Changing an antibody against an Ignicoccus thioredoxin domain-containing protein

The target was a thioredoxin domain-containing protein from Ignicoccus: MITSYEEFEEKIKEGVSVVVFTAEWVPASKRLVEKLVEYLENFKVKVIEVDVAMAPRVMSEERVFIIPTVKVYLNGKVVITQEDTTGNVAVDAEHLRRALKEVMKRKGVPLR

The starting antibody Fv, numbered sequentially along each chain, was: VH: EVKLEESGGGLVQPGGSMKLSCAASGFTFSRRRMDWVRQSPEKGLEWVAEITKESRDYATNYAESVKGRFTISRDDSRSVVYLQMNNLKPEDTGIYYCTGGSFEYWGQGTTLTVSS VL: DIVLTQSPASLAVSLGQRATISCRASESVSSSLLNFMNWFQQKAGQPPKFLIYAVSYLESGVPARFSGSGSGTDFSLIIHPVEEDDTAVYFCQQYKKLPTTFGGGTKLEIK

Predicted starting complex, target first:
């Protein structure tokens, strides 16, 4: 479980990281992590959960104000932010998957 | 052990300029947001400026009271953040703190006095 | 800008008793049941020290006699039991909106 910003930065510094900001009192945010692991299992990406109660400094530094928020990092630099989730985790995960494919195609980054 | 050390404060006349420096050590400086916060008896703690990090394209933001007069910058190779202050006013008087990592780390402060 | 109003401006509390410090925001600093309010302690001649983040989470090394609560616009810092080392000025800080803003401070003295 990530608890410091230093730990977070180390985890996202290389490759494609799909980070889900979650909270125990927003159960759909926890289920979105599971759904993204499932929907992205064939991609060369890391799905990373940041529970904001456990890592509030990451939430503050990354300016996360809505739970869930999904941020995609490419070599430590944020390239996608999804804050407008529907609460339907299958729909939300599919939207993220499509955005991920489109953005990485434009950047020339393979996902397999 | 994290350390932030401000320098560059002093006495300056209204309309003058001053540049503050803040040397950082003990954390990965290039990956953390840096801020300047000032403190005075009249206004208490007042956020002045921020500069983000490489992953956020080094974006800057300023308090309205200093916008256009102050410039925050950073040199990641030297682990230093700067505050260039121009057209100084008496209301800019205070202790200037360098702070990092979303206010996790604070320096001891450097005093700026803007007076005739 | 979100204005934070702390009360009281100062208080004196007997050793071992309870101190309660209030912070009211001019608009909600909550979203999705998250509260974007921190507390800082500043002892004389020192910079502010991070005390509580996100309303109720203690910074590492902060004694359990410090606690925080609240949501929306109304927040409290509670110190119980008060010890001599707690003499300081306490500030609330909101970080929901830029510019981040601080309360005017509450001075705590031990009788």

All structures and effects on binding were computed from a model's assessment of the interface, not measured.

1. Heavy-chain G101Y put a large aromatic side chain in CDR-H3, where glycine had only grazed target E61. The modelled interface deteriorated sharply, and the starting antibody remained the working design. The mutant could not be placed reliably, so its contacts were unknown; there may have been no room for a ring.

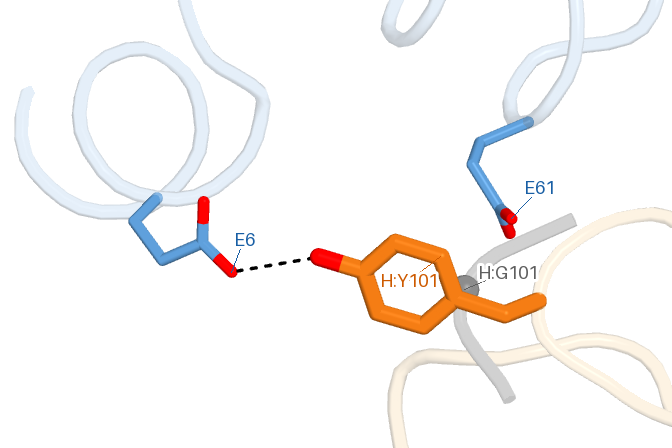
Heavy-chain G101Y is shown near target E6 and E61, with the old residue gray, the new one orange and target residues blue. Each close-up shows one of several predicted models, with close polar atoms joined by dashes; the discussion ignores those that don't recur across predictions.

2. Heavy-chain R56Y replaced a CDR-H2 arginine whose positive charge lay close to that of target K71. The change was predicted to improve binding and entered the working design. Tyrosine hydrogen-bonded to target E62 and K71 and rested against E62 and V78, while heavy-chain R33 and light-chain L34 gained contacts with target E61 and V52, respectively. Exchanging charge repulsion for packing and hydrogen bonds probably explained the gain.

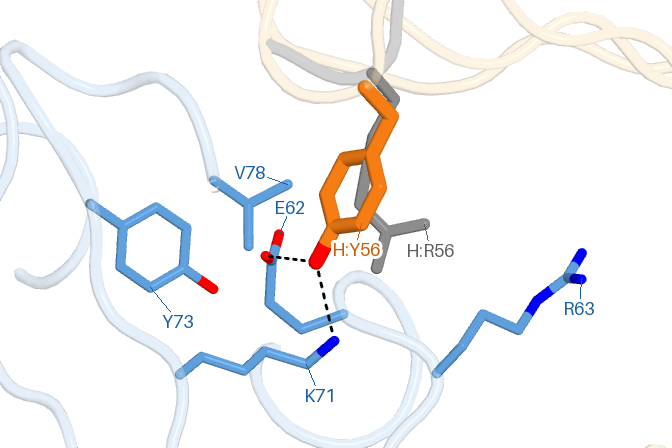
Heavy-chain R56Y is shown with target E62, K71, Y73 and V78.

3. Light-chain Y95H/K96M altered two CDR-L3 residues that brushed target F65, the tyrosine also skimming target M59 and S60. Predicted binding hardly moved, and the pair was not kept. Both new side chains remained in marginal contact with the target, suggesting that neither offered a better grip.

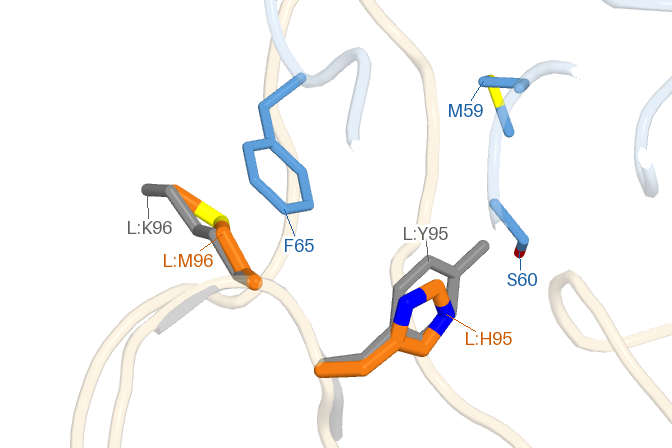
Light-chain Y95H/K96M appears beside target M59, S60 and F65.

4. Heavy-chain E50R/S55N was combined with light-chain Y53F. The glutamate had formed a salt bridge with target R63, the serine a backbone hydrogen bond with target V78, and the tyrosine had lain against target P56 and R57, hydrogen-bonding to the latter. The modelled interface deteriorated, so all three were dropped. Asparagine bonded to the backbone of target G76 and V78, but arginine found no stable partner and phenylalanine lost the hydrogen bond. The broken salt bridge was a plausible cause, though it was not tested alone.

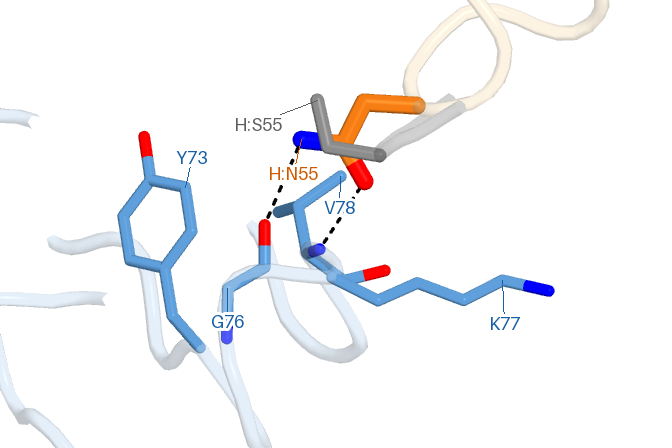
Heavy-chain S55N is drawn with target G76, K77 and V78.

5. Light-chain F36Y added a hydroxyl to a CDR-L1 ring that pressed against target M59 and F65. This was predicted to impair binding and was set aside. Tyrosine kept the packing and bonded to the target F65 backbone, but light-chain S32 lost its bond to the target I67 backbone. Making the new bond may have pulled the loop out of position.

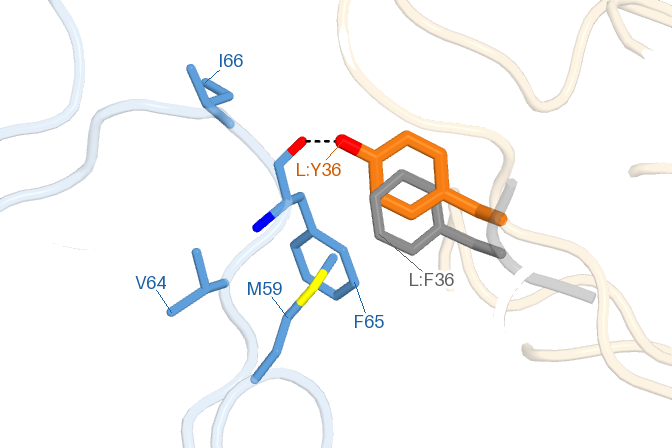
Light-chain F36Y is shown near target M59 and F65.

6. Light-chain L33G removed a CDR-L1 side chain that leaned on target W25. The modelled interface improved, and the mutant became the working design. Glycine scarcely reached that tryptophan, while heavy-chain S102 gained contact with target S60. These contacts did not readily explain the result, although a more flexible loop might have settled more easily.

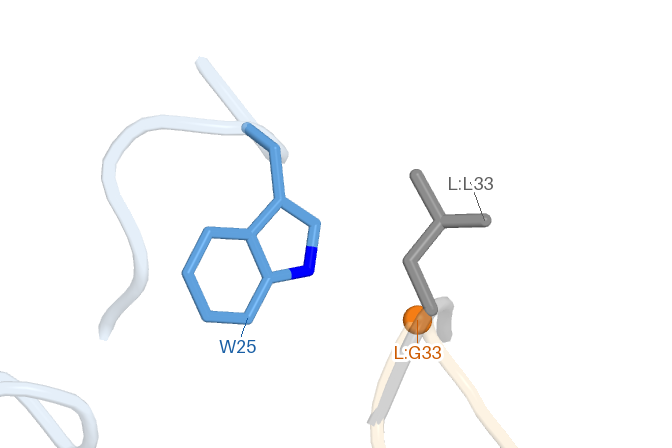
Light-chain L33G appears next to target W25.

7. Light-chain S31Y enlarged a serine that hydrogen-bonded to the backbone of target F65. Binding was predicted to be impaired, so serine stayed. Tyrosine lay against target I66, but the original bond vanished, light-chain S32 lost its hold on target I67, and light-chain Y95 drew away from target F65. The ring probably disturbed a close fit along the target backbone.

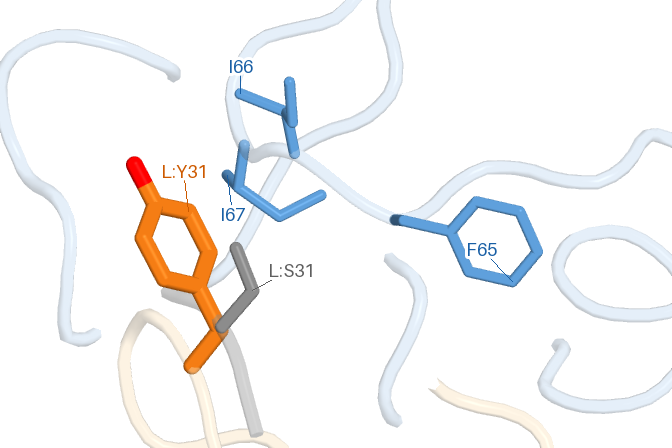
Light-chain S31Y is drawn with target F65, I66 and I67.

8. Light-chain S32I changed the neighbouring serine, which contacted target I66 and I67, hydrogen-bonded to the I67 backbone and used its own backbone to bond to target W25. The modelled interface deteriorated, and the change was discarded. Isoleucine preserved only the bond to target W25, and light-chain S31 lost its bond to target F65. The site appeared to need a small, polar side chain.

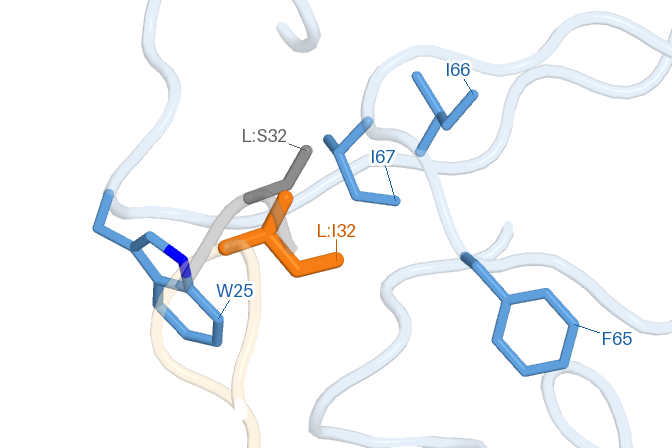
Light-chain S32I is shown among target W25, F65, I66 and I67.

9. Heavy-chain S55I/Y56G/S102K spanned two loops. S55 had bonded backbone to backbone with target V78, Y56 had engaged target E62, K71 and V78, and S102 had touched target S60 and hydrogen-bonded to E61. The trio was predicted to impair binding severely and went no further. Isoleucine met target G76 and K77, and lysine met target E61, but the hydrogen bonds at all three positions disappeared and glycine made no lasting contact. Those losses probably mattered, though their shares could not be separated.

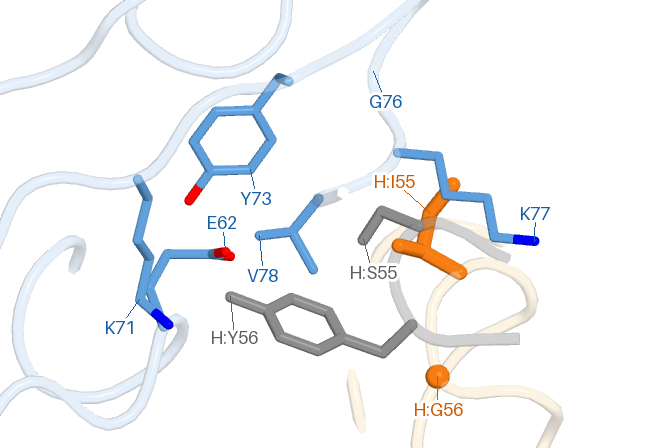
Heavy-chain S55I/Y56G appears with target E62, K71, G76, K77 and V78.

10. Heavy-chain R31K/S102T made two conservative changes. The CDR-H1 arginine had a salt bridge to target E9 and a backbone hydrogen bond to target Y5, while the serine contacted target S60 and E61. Together they improved the modelled interface, and both were carried forward. Lysine and threonine reproduced the earlier interactions, so the contacts revealed neither the reason nor which change helped.

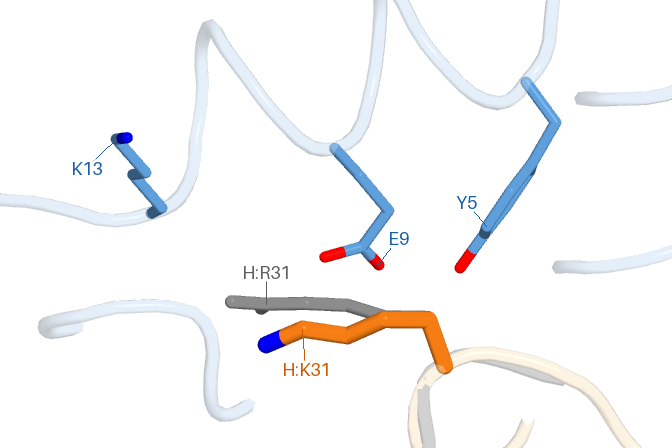
Heavy-chain R31K is shown with target Y5, E9 and K13.

11. Heavy-chain E54W/S55A came with light-chain Y53H. The glutamate had rested on target K77, the serine had paired with the target V78 backbone, and the framework tyrosine had contacted target P56 and R57. Predicted binding improved, and all three joined the working design. Tryptophan spread across target N75, G76 and K77, and alanine kept the backbone bond. Histidine retained only target P56, while light-chain Y57 gained target A53. Broader packing may have helped, but no single change could be credited.

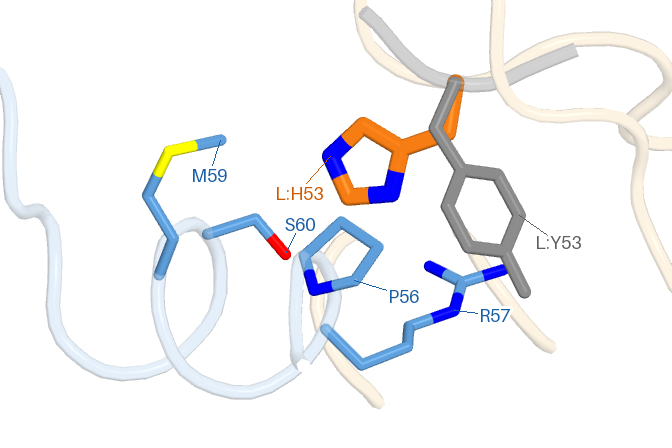
Light-chain Y53H is drawn beside target P56 and R57.

12. Heavy-chain Y56Q/E104Y was paired with light-chain F36Y. The tyrosine had by now hydrogen-bonded to target E62, K71 and Y73, the glutamate had a salt bridge to target R57, and the phenylalanine lay on target F65. The modelled interface deteriorated greatly, leaving the working design unchanged. Glutamine bonded only to the target E61 backbone, and heavy-chain Y104 traded the salt bridge for a hydrogen bond. Light-chain Y36 bonded to the target F65 backbone while light-chain S31 let go of it. Several losses probably added up.

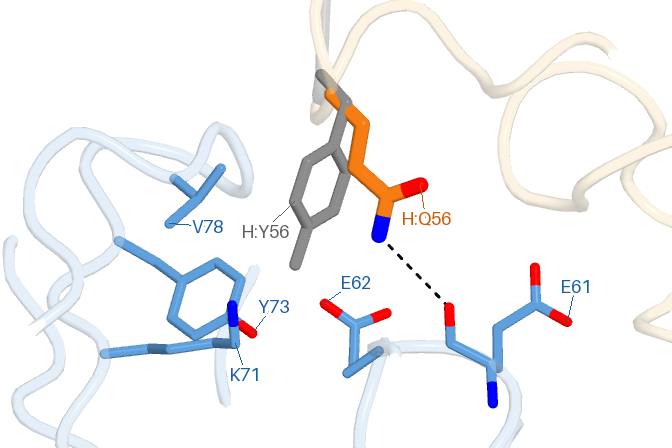
Heavy-chain Y56Q appears with target E61, E62, K71 and Y73.

13. Light-chain Y57F took the hydroxyl from a CDR-L2 ring that sat against target A53 and P56. The modelled interface was essentially unchanged, and tyrosine was retained. Phenylalanine made the same contacts, suggesting that the hydroxyl contributed little.

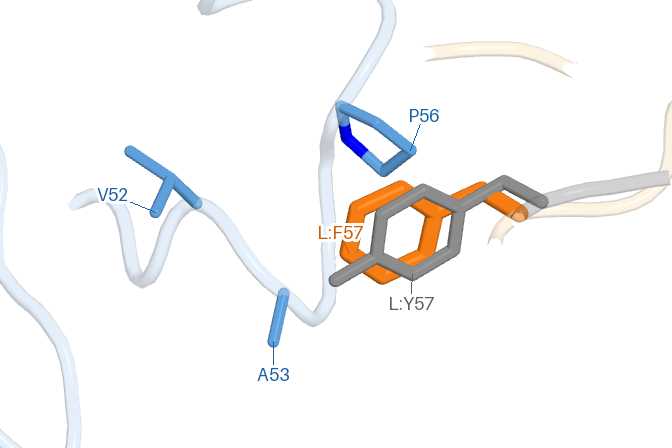
Light-chain Y57F is shown near target V52, A53 and P56.

14. Light-chain Y95I replaced a ring that touched target F65. No clear effect on binding was predicted, and the change was not adopted. Isoleucine only skimmed target S60 and F65, while light-chain F36 gained contact with target M59. As with the earlier histidine, the tyrosine seemed dispensable.

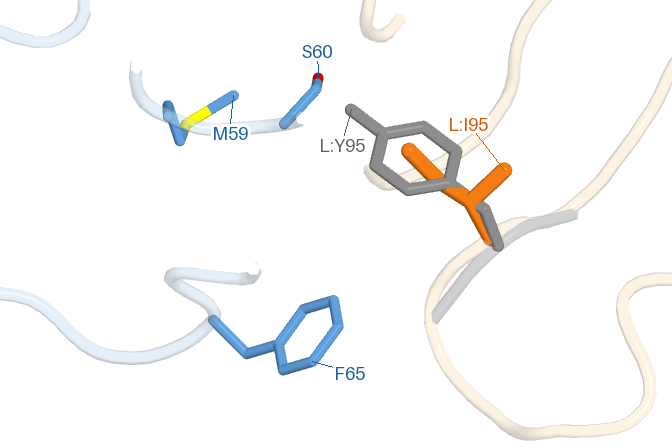
Light-chain Y95I is drawn with target M59, S60 and F65.

15. Heavy-chain Y56R accompanied light-chain G33D/Y57R. The heavy-chain tyrosine had engaged target E62, K71, Y73 and V78, the glycine had grazed target W25, and the light-chain tyrosine had covered target A53 and P56. This mutant was predicted to impair binding greatly and was rejected. Heavy-chain R56 again faced the positive charge of target K71, aspartate lay against target W25, and light-chain R57 exchanged packing for a bond to the target A53 backbone. Light-chain S32 and L34 also lost packing. Renewed repulsion likely contributed, given the second mutant, but the other changes may have too.

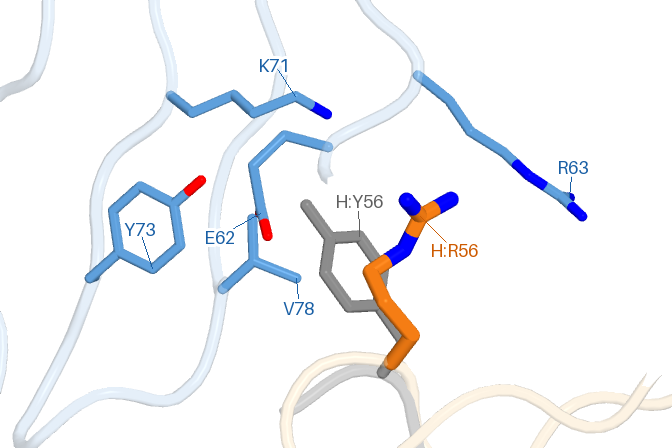
Heavy-chain Y56R appears among target E62, K71, Y73 and V78.

16. Heavy-chain Y56F removed just the hydroxyl that bonded to target E62, K71 and Y73. The modelled interface deteriorated, so tyrosine stayed. Phenylalanine still fitted against target E62 and V78 but made no hydrogen bonds, implying that the polar tip mattered beyond what the ring supplied.

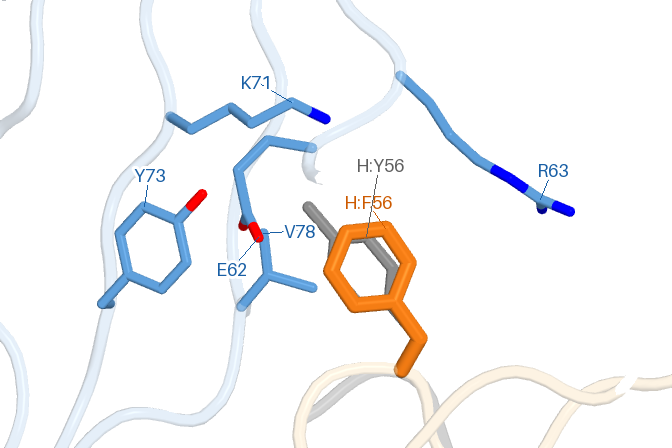
Heavy-chain Y56F is shown with target E62, K71, Y73 and V78.

The best design was the eleventh mutant, carrying heavy-chain R31K/E54W/S55A/R56Y/S102T and light-chain L33G/Y53H. Its interface was modelled with confidence, and it was predicted to bind far better than the starting antibody.

Its sequence was: VH: EVKLEESGGGLVQPGGSMKLSCAASGFTFSKRRMDWVRQSPEKGLEWVAEITKWAYDYATNYAESVKGRFTISRDDSRSVVYLQMNNLKPEDTGIYYCTGGTFEYWGQGTTLTVSS VL: DIVLTQSPASLAVSLGQRATISCRASESVSSSGLNFMNWFQQKAGQPPKFLIHAVSYLESGVPARFSGSGSGTDFSLIIHPVEEDDTAVYFCQQYKKLPTTFGGGTKLEIK

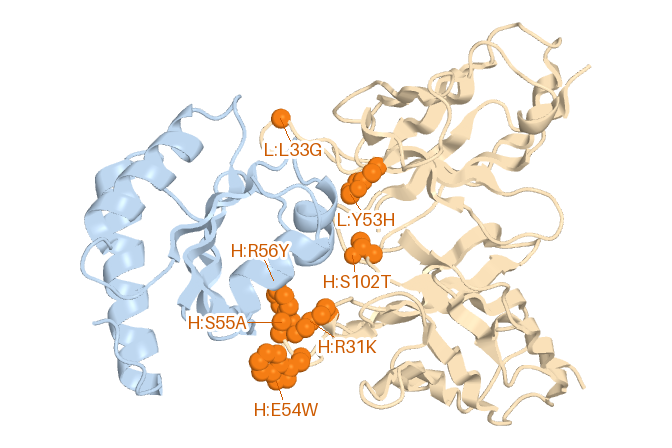
The whole final complex is shown with the target pale blue, the antibody pale orange and side chains that differ from the start as orange spheres.

For this target, the predictions most clearly favored tyrosine at heavy-chain 56, with its ring against target E62 and V78 and its hydroxyl reaching E62, K71 and Y73. The favored designs also kept complementary charges: heavy-chain K31, R32 and K53 faced target glutamates, while heavy-chain E50, D57 and E104 and light-chain E59 faced target R63, K77 and R57. A broad aromatic at heavy-chain 54, a small residue at 55 and a small hydrogen-bonding one at 102 were favored too, though only tested in combinations.

In the light chain, the predictions favored serines at 31 and 32 for bonding to the target backbone, and glycine at 33. Hydrophobic light-chain L34 and F36 covered the patch around target W25 and F65, while light-chain 57 tolerated phenylalanine and 95 was more permissive. The predictions argued against arginine or loss of the hydroxyl at heavy-chain 56, bulky replacements at heavy-chain 101 or light-chain 31 and 32, and a hydroxyl at light-chain 36, where a new hydrogen bond came at the expense of an existing one.